User: The target is subunit III of a cbb3-type cytochrome c oxidase from Pseudomonadota: MPIRSTSLFAVLAMCFASFPTLAADPSVDVEEGREIFTKKAEPACTVCHTLADADASGAIGPNLNDLKPSADRVAAAVKSGIGVMPAFADSLTADEIATVSAYVAEVAGKE

The starting binder is a nanobody: QVQLQESGGGLVQPGGSLRLSCAASGTSSILLLMGWYRQAPGKERELVASITSSGRTKYAESVEGRFTISRDNVKNTLYLQMNSLKPEDTAMYYCRDYLRDSWGQGTQVTVSS

Computed backbone of the complex, before any changes:
Amino acid sequence: MPIRSTSLFAVLAMCFASFPTLAADPSVDVEEGREIFTKKAEPACTVCHTLADADASGAIGPNLNDLKPSADRVAAAVKSGIGVMPAFADSLTADEIATVSAYVAEVAGKE
Amino acid sequence: QVQLQESGGGLVQPGGSLRLSCAASGTSSILLLMGWYRQAPGKERELVASITSSGRTKYAESVEGRFTISRDNVKNTLYLQMNSLKPEDTAMYYCRDYLRDSWGQGTQVTVSS
Repeated sequence: MPIRSTSLFAVLAMCFASFPTLAADPSVDVEEGREIFTKKAEPACTVCHTLADADASGAIGPNLNDLKPSADRVAAAVKSGIGVMPAFADSLTADEIATVSAYVAEVAGKE
Repeated sequence: QVQLQESGGGLVQPGGSLRLSCAASGTSSILLLMGWYRQAPGKERELVASITSSGRTKYAESVEGRFTISRDNVKNTLYLQMNSLKPEDTAMYYCRDYLRDSWGQGTQVTVSS
């Protein structure tokens, strides 16, 4: 048991010494964000967007892996819509908008 | 541009309590996801607690049951009530608006006998 913890600590120390990859922020609920992206949003975000983490390959809207949007820009677009993308403020709660926005920003462009 | 200002840190004995505050300015919008992070000397920054605009909370396992995150959406202020403080809670504490990736300057909490 301590060997596993020690190995994890050593890996973190090594990443700190080079160019640390941003570790997943535990405040981001990736599971819930994926659920909203694939299932709760209507229409589902997967219909229009490509996002590798969600196995989404929609091509009507931007490929989010390429766009790599910031969380606040995702939140603005989800809340108010943009172009052919509908607004979701009436169908998703503010918490759900924050959750899916943080999720997209966290996972976009990470293969 | 959101500006965050922490206050309420200080020196306290083990078992004591402190209440941290974080005032947000530079926006009239409610901040959708906020959190407290801490960094102890020689350690990496870690999440302490987070809270959504509707009041949903998450806590690090090491502080659950001792710390309470809360917010006042009218004042745009984030709070951390810290009870039963331990020397291991000694760190610089930072407020964050997650969606804008905005950070405060930090407030020092020192728990020592």

Where does it sit?

Advisor: It covers a target loop, Asp25 to Ser27, and a helical surface where Ala71, Ala98 and Ala102 lie among acidic Glu32, Asp72 and Asp95. Numbering runs sequentially along each chain, with no antibody scheme. Every structure and binding outcome here is computed rather than measured.

User: Binder Lys58 in CDR2 hydrogen-bonds to the backbone of target Pro26. Is Lys58→Asn neutral for predicted binding?

Advisor: No, it's predicted to be detrimental, and the mutant has no reliable pose. Asparagine may be too short to reach that backbone.

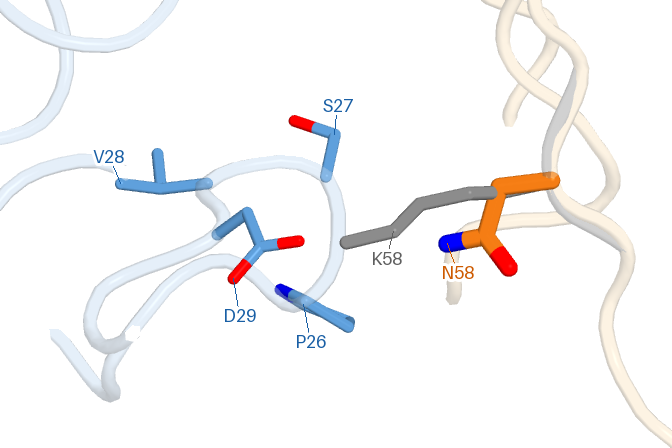
Lys58→Asn overlaid on the parent pose near target Pro26 and Ser27, with the old side chain gray, the new orange and target residues blue. The close-ups each come from a single predicted structure, whose polar contacts are dashed; some don't hold up in repeat predictions, and the text doesn't count them.

User: In CDR3, Tyr98 touches target Asp25, Val28 and Ala102 and hydrogen-bonds to Glu106. Binder Leu99 rests on target Ala71 and Asp72, sharing a backbone hydrogen bond with the latter. Do Tyr98→Asp and Leu99→Ala push affinity up or down?

Advisor: Down, by prediction, with the placement uncertain. Lost bulk or an added acid near Asp25 could be responsible.

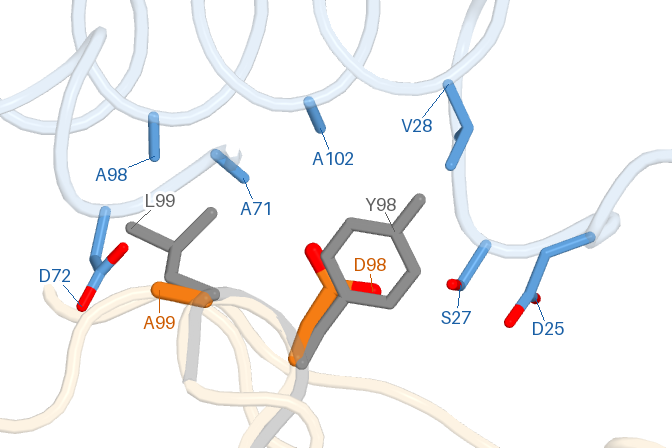
Tyr98→Asp and Leu99→Ala overlaid on the parent pose near target Asp25, Ala71 and Asp72.

User: Binder Ser53 grazes target Ala94 and Asp95. Does Ser53→Asp reduce affinity?

Advisor: Yes, predicted affinity falls. No dependable pose emerges, but repulsion from Asp95 is a plausible cause.

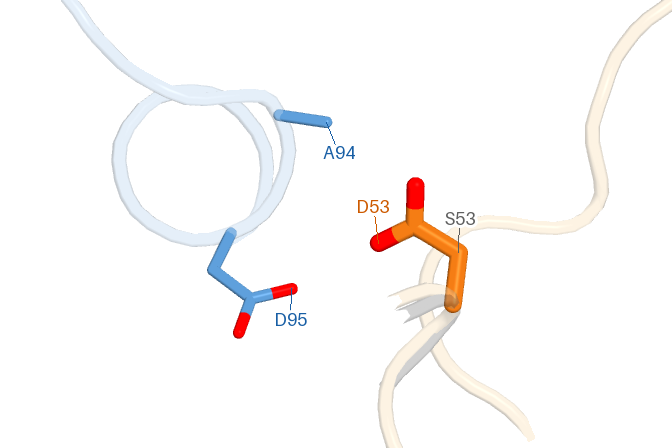
Ser53→Asp overlaid on the parent pose beside target Ala94 and Asp95.

User: Binder Arg56 forms a salt bridge with target Glu32, while Leu99 meets target Ala71 and Asp72. True or false: Arg56→Thr with Leu99→Phe strengthens binding.

Advisor: False; modelled binding weakens and the pose is unresolved. Threonine cannot form the salt bridge, and a rigid ring may fit poorly, but the effects can't be separated.

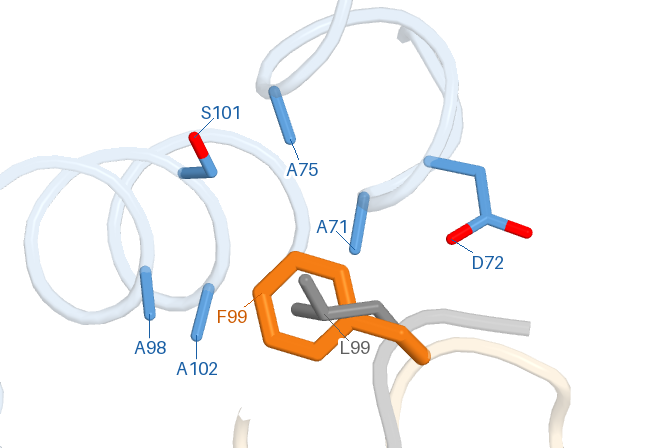
Leu99→Phe near target Ala71, Asp72 and Ala75.

User: At that same contact, is Leu99→Gln alone neutral?

Advisor: No, it harms predicted binding, leaving no trustworthy placement. A polar amide probably suits this alanine-rich patch poorly.

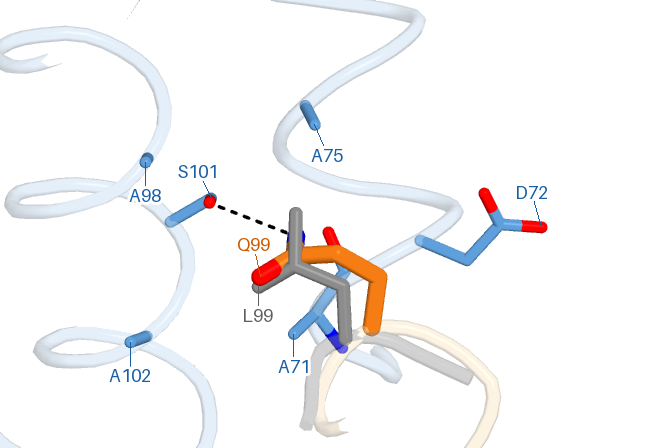
Leu99→Gln near target Ala71, Asp72 and Ala75.

User: And does Leu99→Met move affinity up or down?

Advisor: Up, by a large predicted margin, making this the parent sequence, the one later mutations build on. Met99 keeps leucine's contacts, and binder Tyr98 gains target Ala71. Such similar contacts hardly explain the gain, though a flexible, unbranched hydrophobic chain may settle better among the alanines.

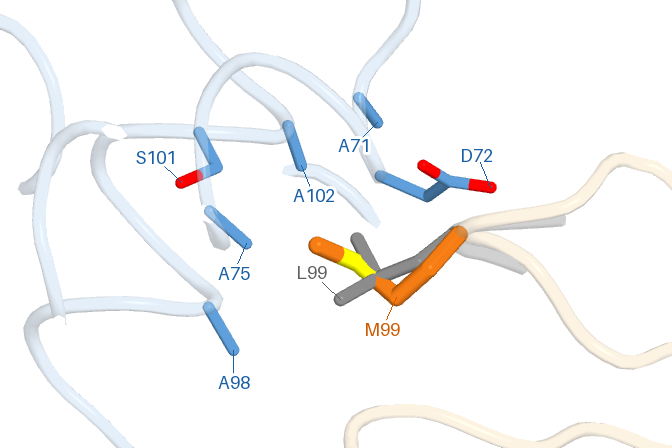
Leu99→Met near target Ala71, Asp72 and Ala75.

User: In CDR1, Leu32 lies against target Ala98 and Leu33 brushes target Ser27. Do Leu32→Thr and Leu33→Asp, with Tyr98→Phe and Met99→Gly at those CDR3 contacts, reduce affinity?

Advisor: Yes, computed affinity drops sharply, with no clear pose. Likely costs include lost hydrophobic surface and the missing hydroxyl that bonds to target Glu106.

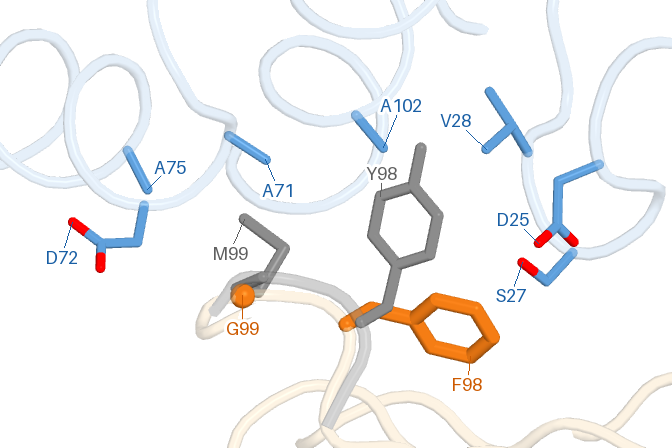
Tyr98→Phe and Met99→Gly overlaid on the parent pose near target Asp25, Ala71 and Asp72.

User: Binder Ser50 touches target Ser27, Thr52 and Ser54 hydrogen-bond to target Asp95, and Arg96 pairs with target Asp25. True or false: Ser50→Ala, Thr52→Ile, Ser54→Thr and Arg96→His together strengthen binding.

Advisor: False; binding is predicted to be much weaker. The mutant can't be placed reliably, perhaps because both target aspartates lose polar partners.

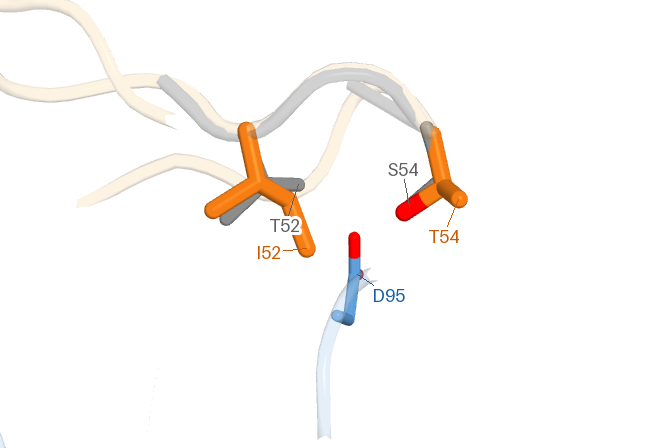
Thr52→Ile and Ser54→Thr overlaid on the parent pose beside target Asp95.

User: Are Ser54→Tyr and Arg56→His, which replace partners of target Asp95 and Glu32, jointly neutral?

Advisor: No, they're expected to be very detrimental, and the geometry is uncertain. Tyrosine may crowd Asp95, while mostly uncharged histidine is a poor substitute in a salt bridge.

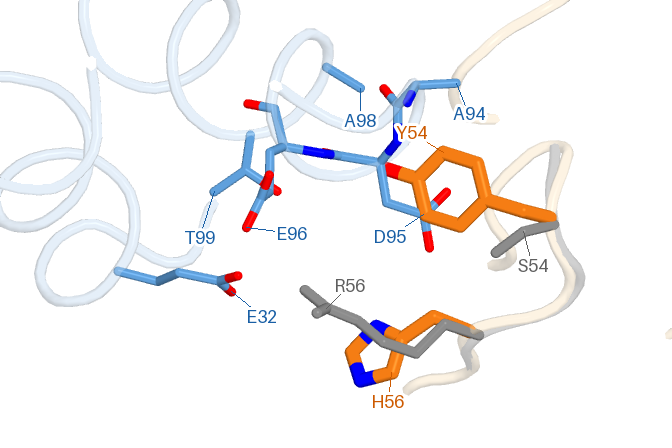
Ser54→Tyr and Arg56→His overlaid on the parent pose near target Glu32 and Asp95.

User: Binder Arg100 in CDR3 leans on target Asp72. In your view, does Arg100→Tyr send affinity up or down?

Advisor: Far down in the prediction, without a convincing pose. This parent sequence may depend on positive charge near Asp72.

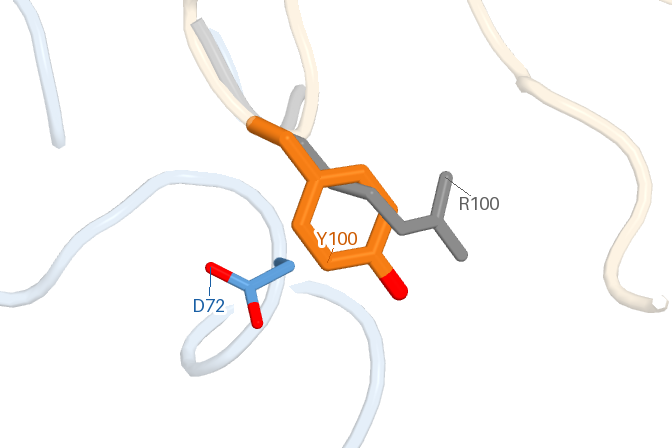
Arg100→Tyr beside target Asp72.

User: Leu33→Arg, Ser54→Ala, Arg56→Tyr and Tyr98→Glu change residues facing target Ser27, Asp95, Glu32 and Asp25, respectively. Do they lower affinity?

Advisor: Yes, modelled affinity is far lower, and new contacts can't be assigned. Removing a hydrogen bond and a salt bridge while adding an acid near Asp25 could explain it.

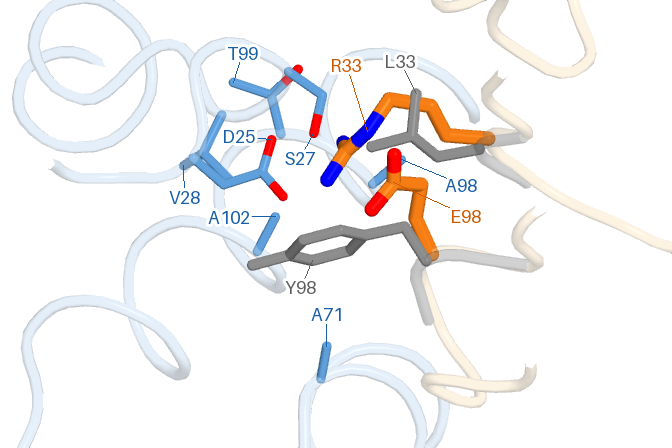
Tyr98→Glu and Leu33→Arg overlaid on the parent pose near target Asp25 and Ser27.

User: Binder Ser29 has no lasting contact, Thr52 bonds to target Asp95, and Tyr98 and Met99 share target Ala71. True or false: Ser29→Gly, Thr52→Arg, Tyr98→Glu and Met99→Ala improve binding.

Advisor: False; predicted binding is much weaker, with no settled pose. Trimming methionine and placing glutamate by an acidic surface are both suspects.

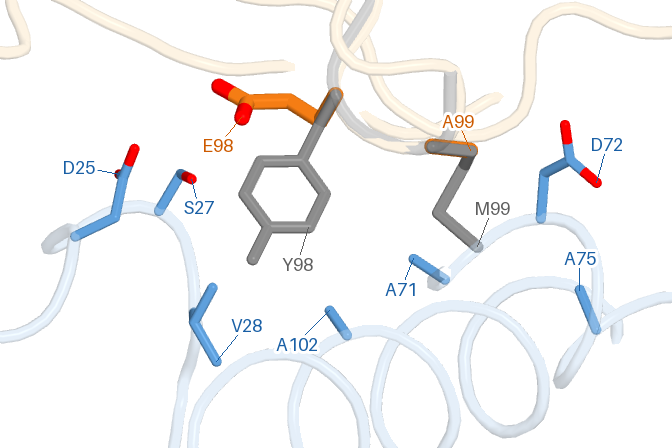
Tyr98→Glu and Met99→Ala overlaid on the parent pose near target Asp25, Ala71 and Asp72.

User: Binder Thr52 bonds to target Asp95, and Tyr98 reaches target Asp25, Val28, Ala71, Ala102 and Glu106. Is Thr52→Phe with Tyr98→Val neutral?

Advisor: No, it's predicted to be highly beneficial, and this mutant becomes the parent sequence. Phe52 covers target Asp95 and Ala98, Val98 touches target Ser27, and binder Met99 gains target Ala98. Framework Tyr37 loses its contacts with target Asp25. Better hydrophobic packing around Ala98 may outweigh the lost hydrogen bonds, though this pair alone can't show which mutation matters.

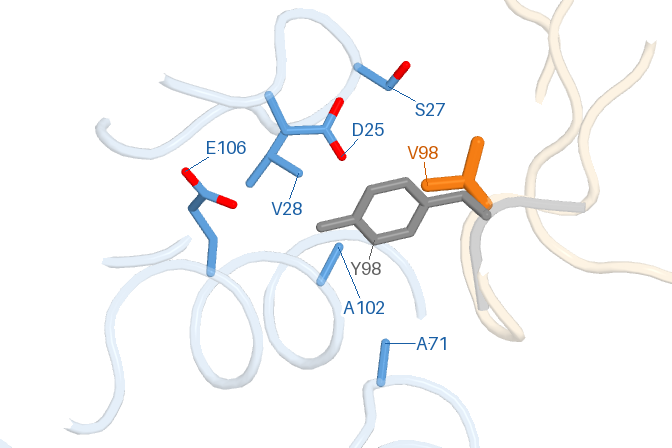
Tyr98→Val near target Asp25, Ser27 and Glu106.

User: Binder Leu33 skims target Ser27, as Ser53 does target Ala94 and Asp95. Do Leu33→Val and Ser53→Lys shift affinity up or down?

Advisor: Down, as computed. Val33 only grazes target Ala98, and Lys53 forms no salt bridge despite brushing Asp95. These faint contacts don't explain the decline.

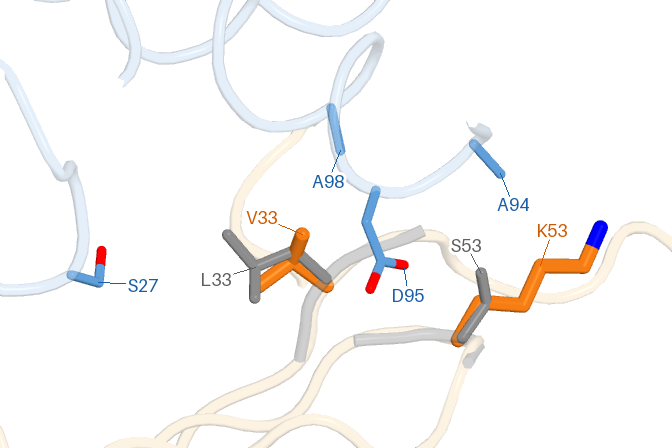
Ser53→Lys and Leu33→Val near target Ser27, Asp95 and Ala98.

User: Binder Arg100 still touches target Asp72. Does Arg100→Tyr reduce affinity in the current parent sequence?

Advisor: No, predicted affinity stays about the same, and the mutation isn't kept. Tyr100 rests on Asp72 and Met99 gains target Ala102, while Lys58 loses its bond to target Pro26. Perhaps the altered packing makes arginine's charge dispensable: a mutation's effect can depend on its background.

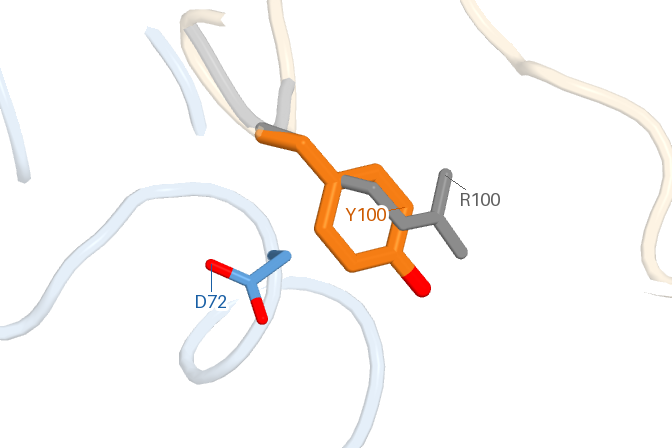
Arg100→Tyr beside target Asp72.

User: Binder Leu32 and Phe52 share target Ala98, Phe52 and Ser54 meet target Asp95, and Val98 touches target Ser27. True or false: Leu32→Glu, Phe52→Gly, Ser54→Leu and Val98→Asp tighten binding.

Advisor: False; expected binding is far weaker, with no credible pose. These mutations probably strip away packing and bring acids to an already acidic site.

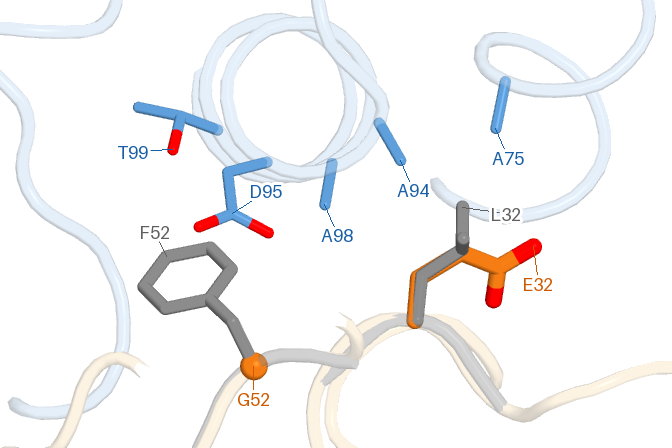
Leu32→Glu and Phe52→Gly overlaid on the parent pose near target Asp95 and Ala98.

User: Binder Ser29 and Ser50 currently lack steady contacts, Leu33 grazes target Ser27, and Arg100 meets target Asp72. Are Ser29→Asp, Leu33→Met, Ser50→Asp and Arg100→Tyr neutral together?

Advisor: No, they benefit predicted binding, and all enter the parent sequence. Met33 and Asp50 press against target Ser27, with Asp50 also hydrogen-bonding to it. Tyr100 stays on Asp72, and binder Asp29 finds no steady partner. Tyr37 regains its bond to target Asp25 and touches Pro26, while Met99 reaches target Ala102. A closer fit around the loop may explain the gain, but no single mutation can be credited.

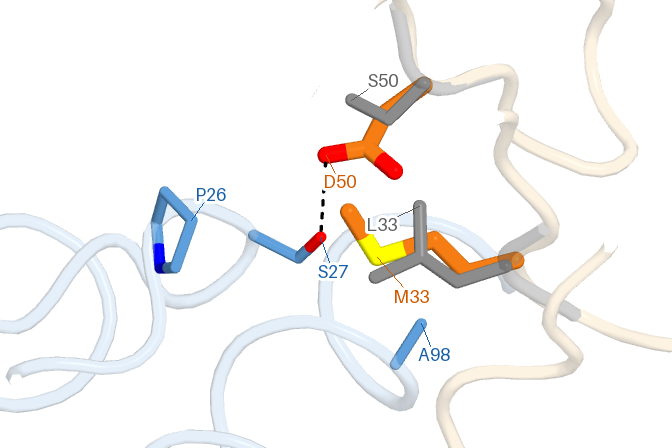
Leu33→Met and Ser50→Asp near target Pro26, Ser27 and Ala98.

User: Binder Phe52 lies over target Asp95 and Ala98. Does Phe52→Leu take affinity up or down?

Advisor: Steeply down, by prediction, so phenylalanine stays. Leu52 touches Asp95 but misses Ala98. Binder Met33 also loses target Ser27, and Tyr37 loses target Asp25 and Pro26. This suggests that the ring both covers the helix and positions the binder against the loop.

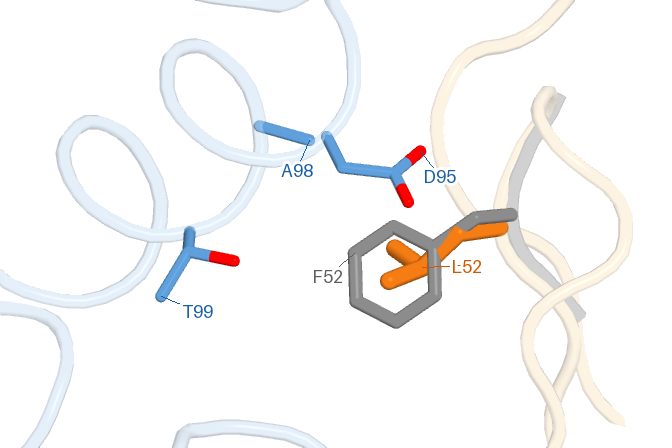
Phe52→Leu near target Asp95, Ala98 and Thr99.

User: Which design is best overall?

Advisor: The one carrying Ser29→Asp, Leu33→Met, Ser50→Asp, Thr52→Phe, Tyr98→Val, Leu99→Met and Arg100→Tyr. It is predicted to bind far better than the start, with a confidently modelled interface: QVQLQESGGGLVQPGGSLRLSCAASGTSDILLMMGWYRQAPGKERELVADIFSSGRTKYAESVEGRFTISRDNVKNTLYLQMNSLKPEDTAMYYCRDVMYDSWGQGTQVTVSS

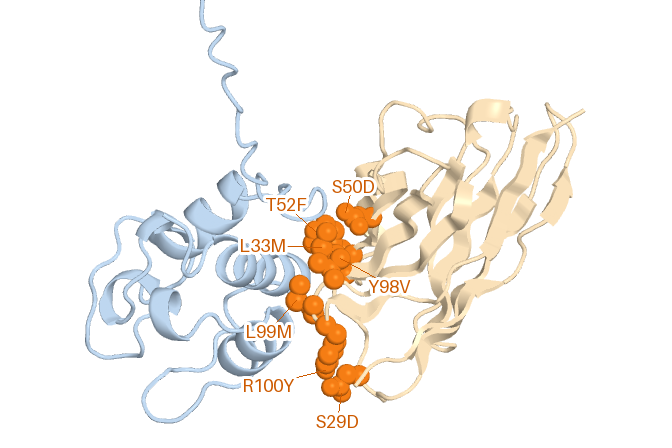
The final complex, with the target pale blue, the binder pale orange and side chains that differ from the start as orange spheres.

User: What does this target want from a binder?

Advisor: The predictions favor hydrophobic cover for its helical alanines. The clearest evidence supports flexible Met99, which spans target Ala71, Asp72, Ala98 and Ala102, and aromatic Phe52, which joins Leu32 over target Ala98.

The favored design surrounds that patch with polar partners. Ser54 and Arg56 engage target Asp95, the arginine having switched from Glu32. Arg96 and Tyr37 hold target Asp25, and Lys58 bonds to the backbone of target Pro26. Asp50 and Tyr37 bond to target Ser27, with Met33 and Val98 alongside.

The predictions argue against glutamine at binder position 99, leucine at 52, asparagine at 58 and aspartate at 53. Acids at 98 also look unfavorable, though they appear only alongside other mutations. Negative charge is tolerated at 29 and 50, so its location seems to matter. Tyr100 is tolerated only in designs that already carry Phe52 and Val98.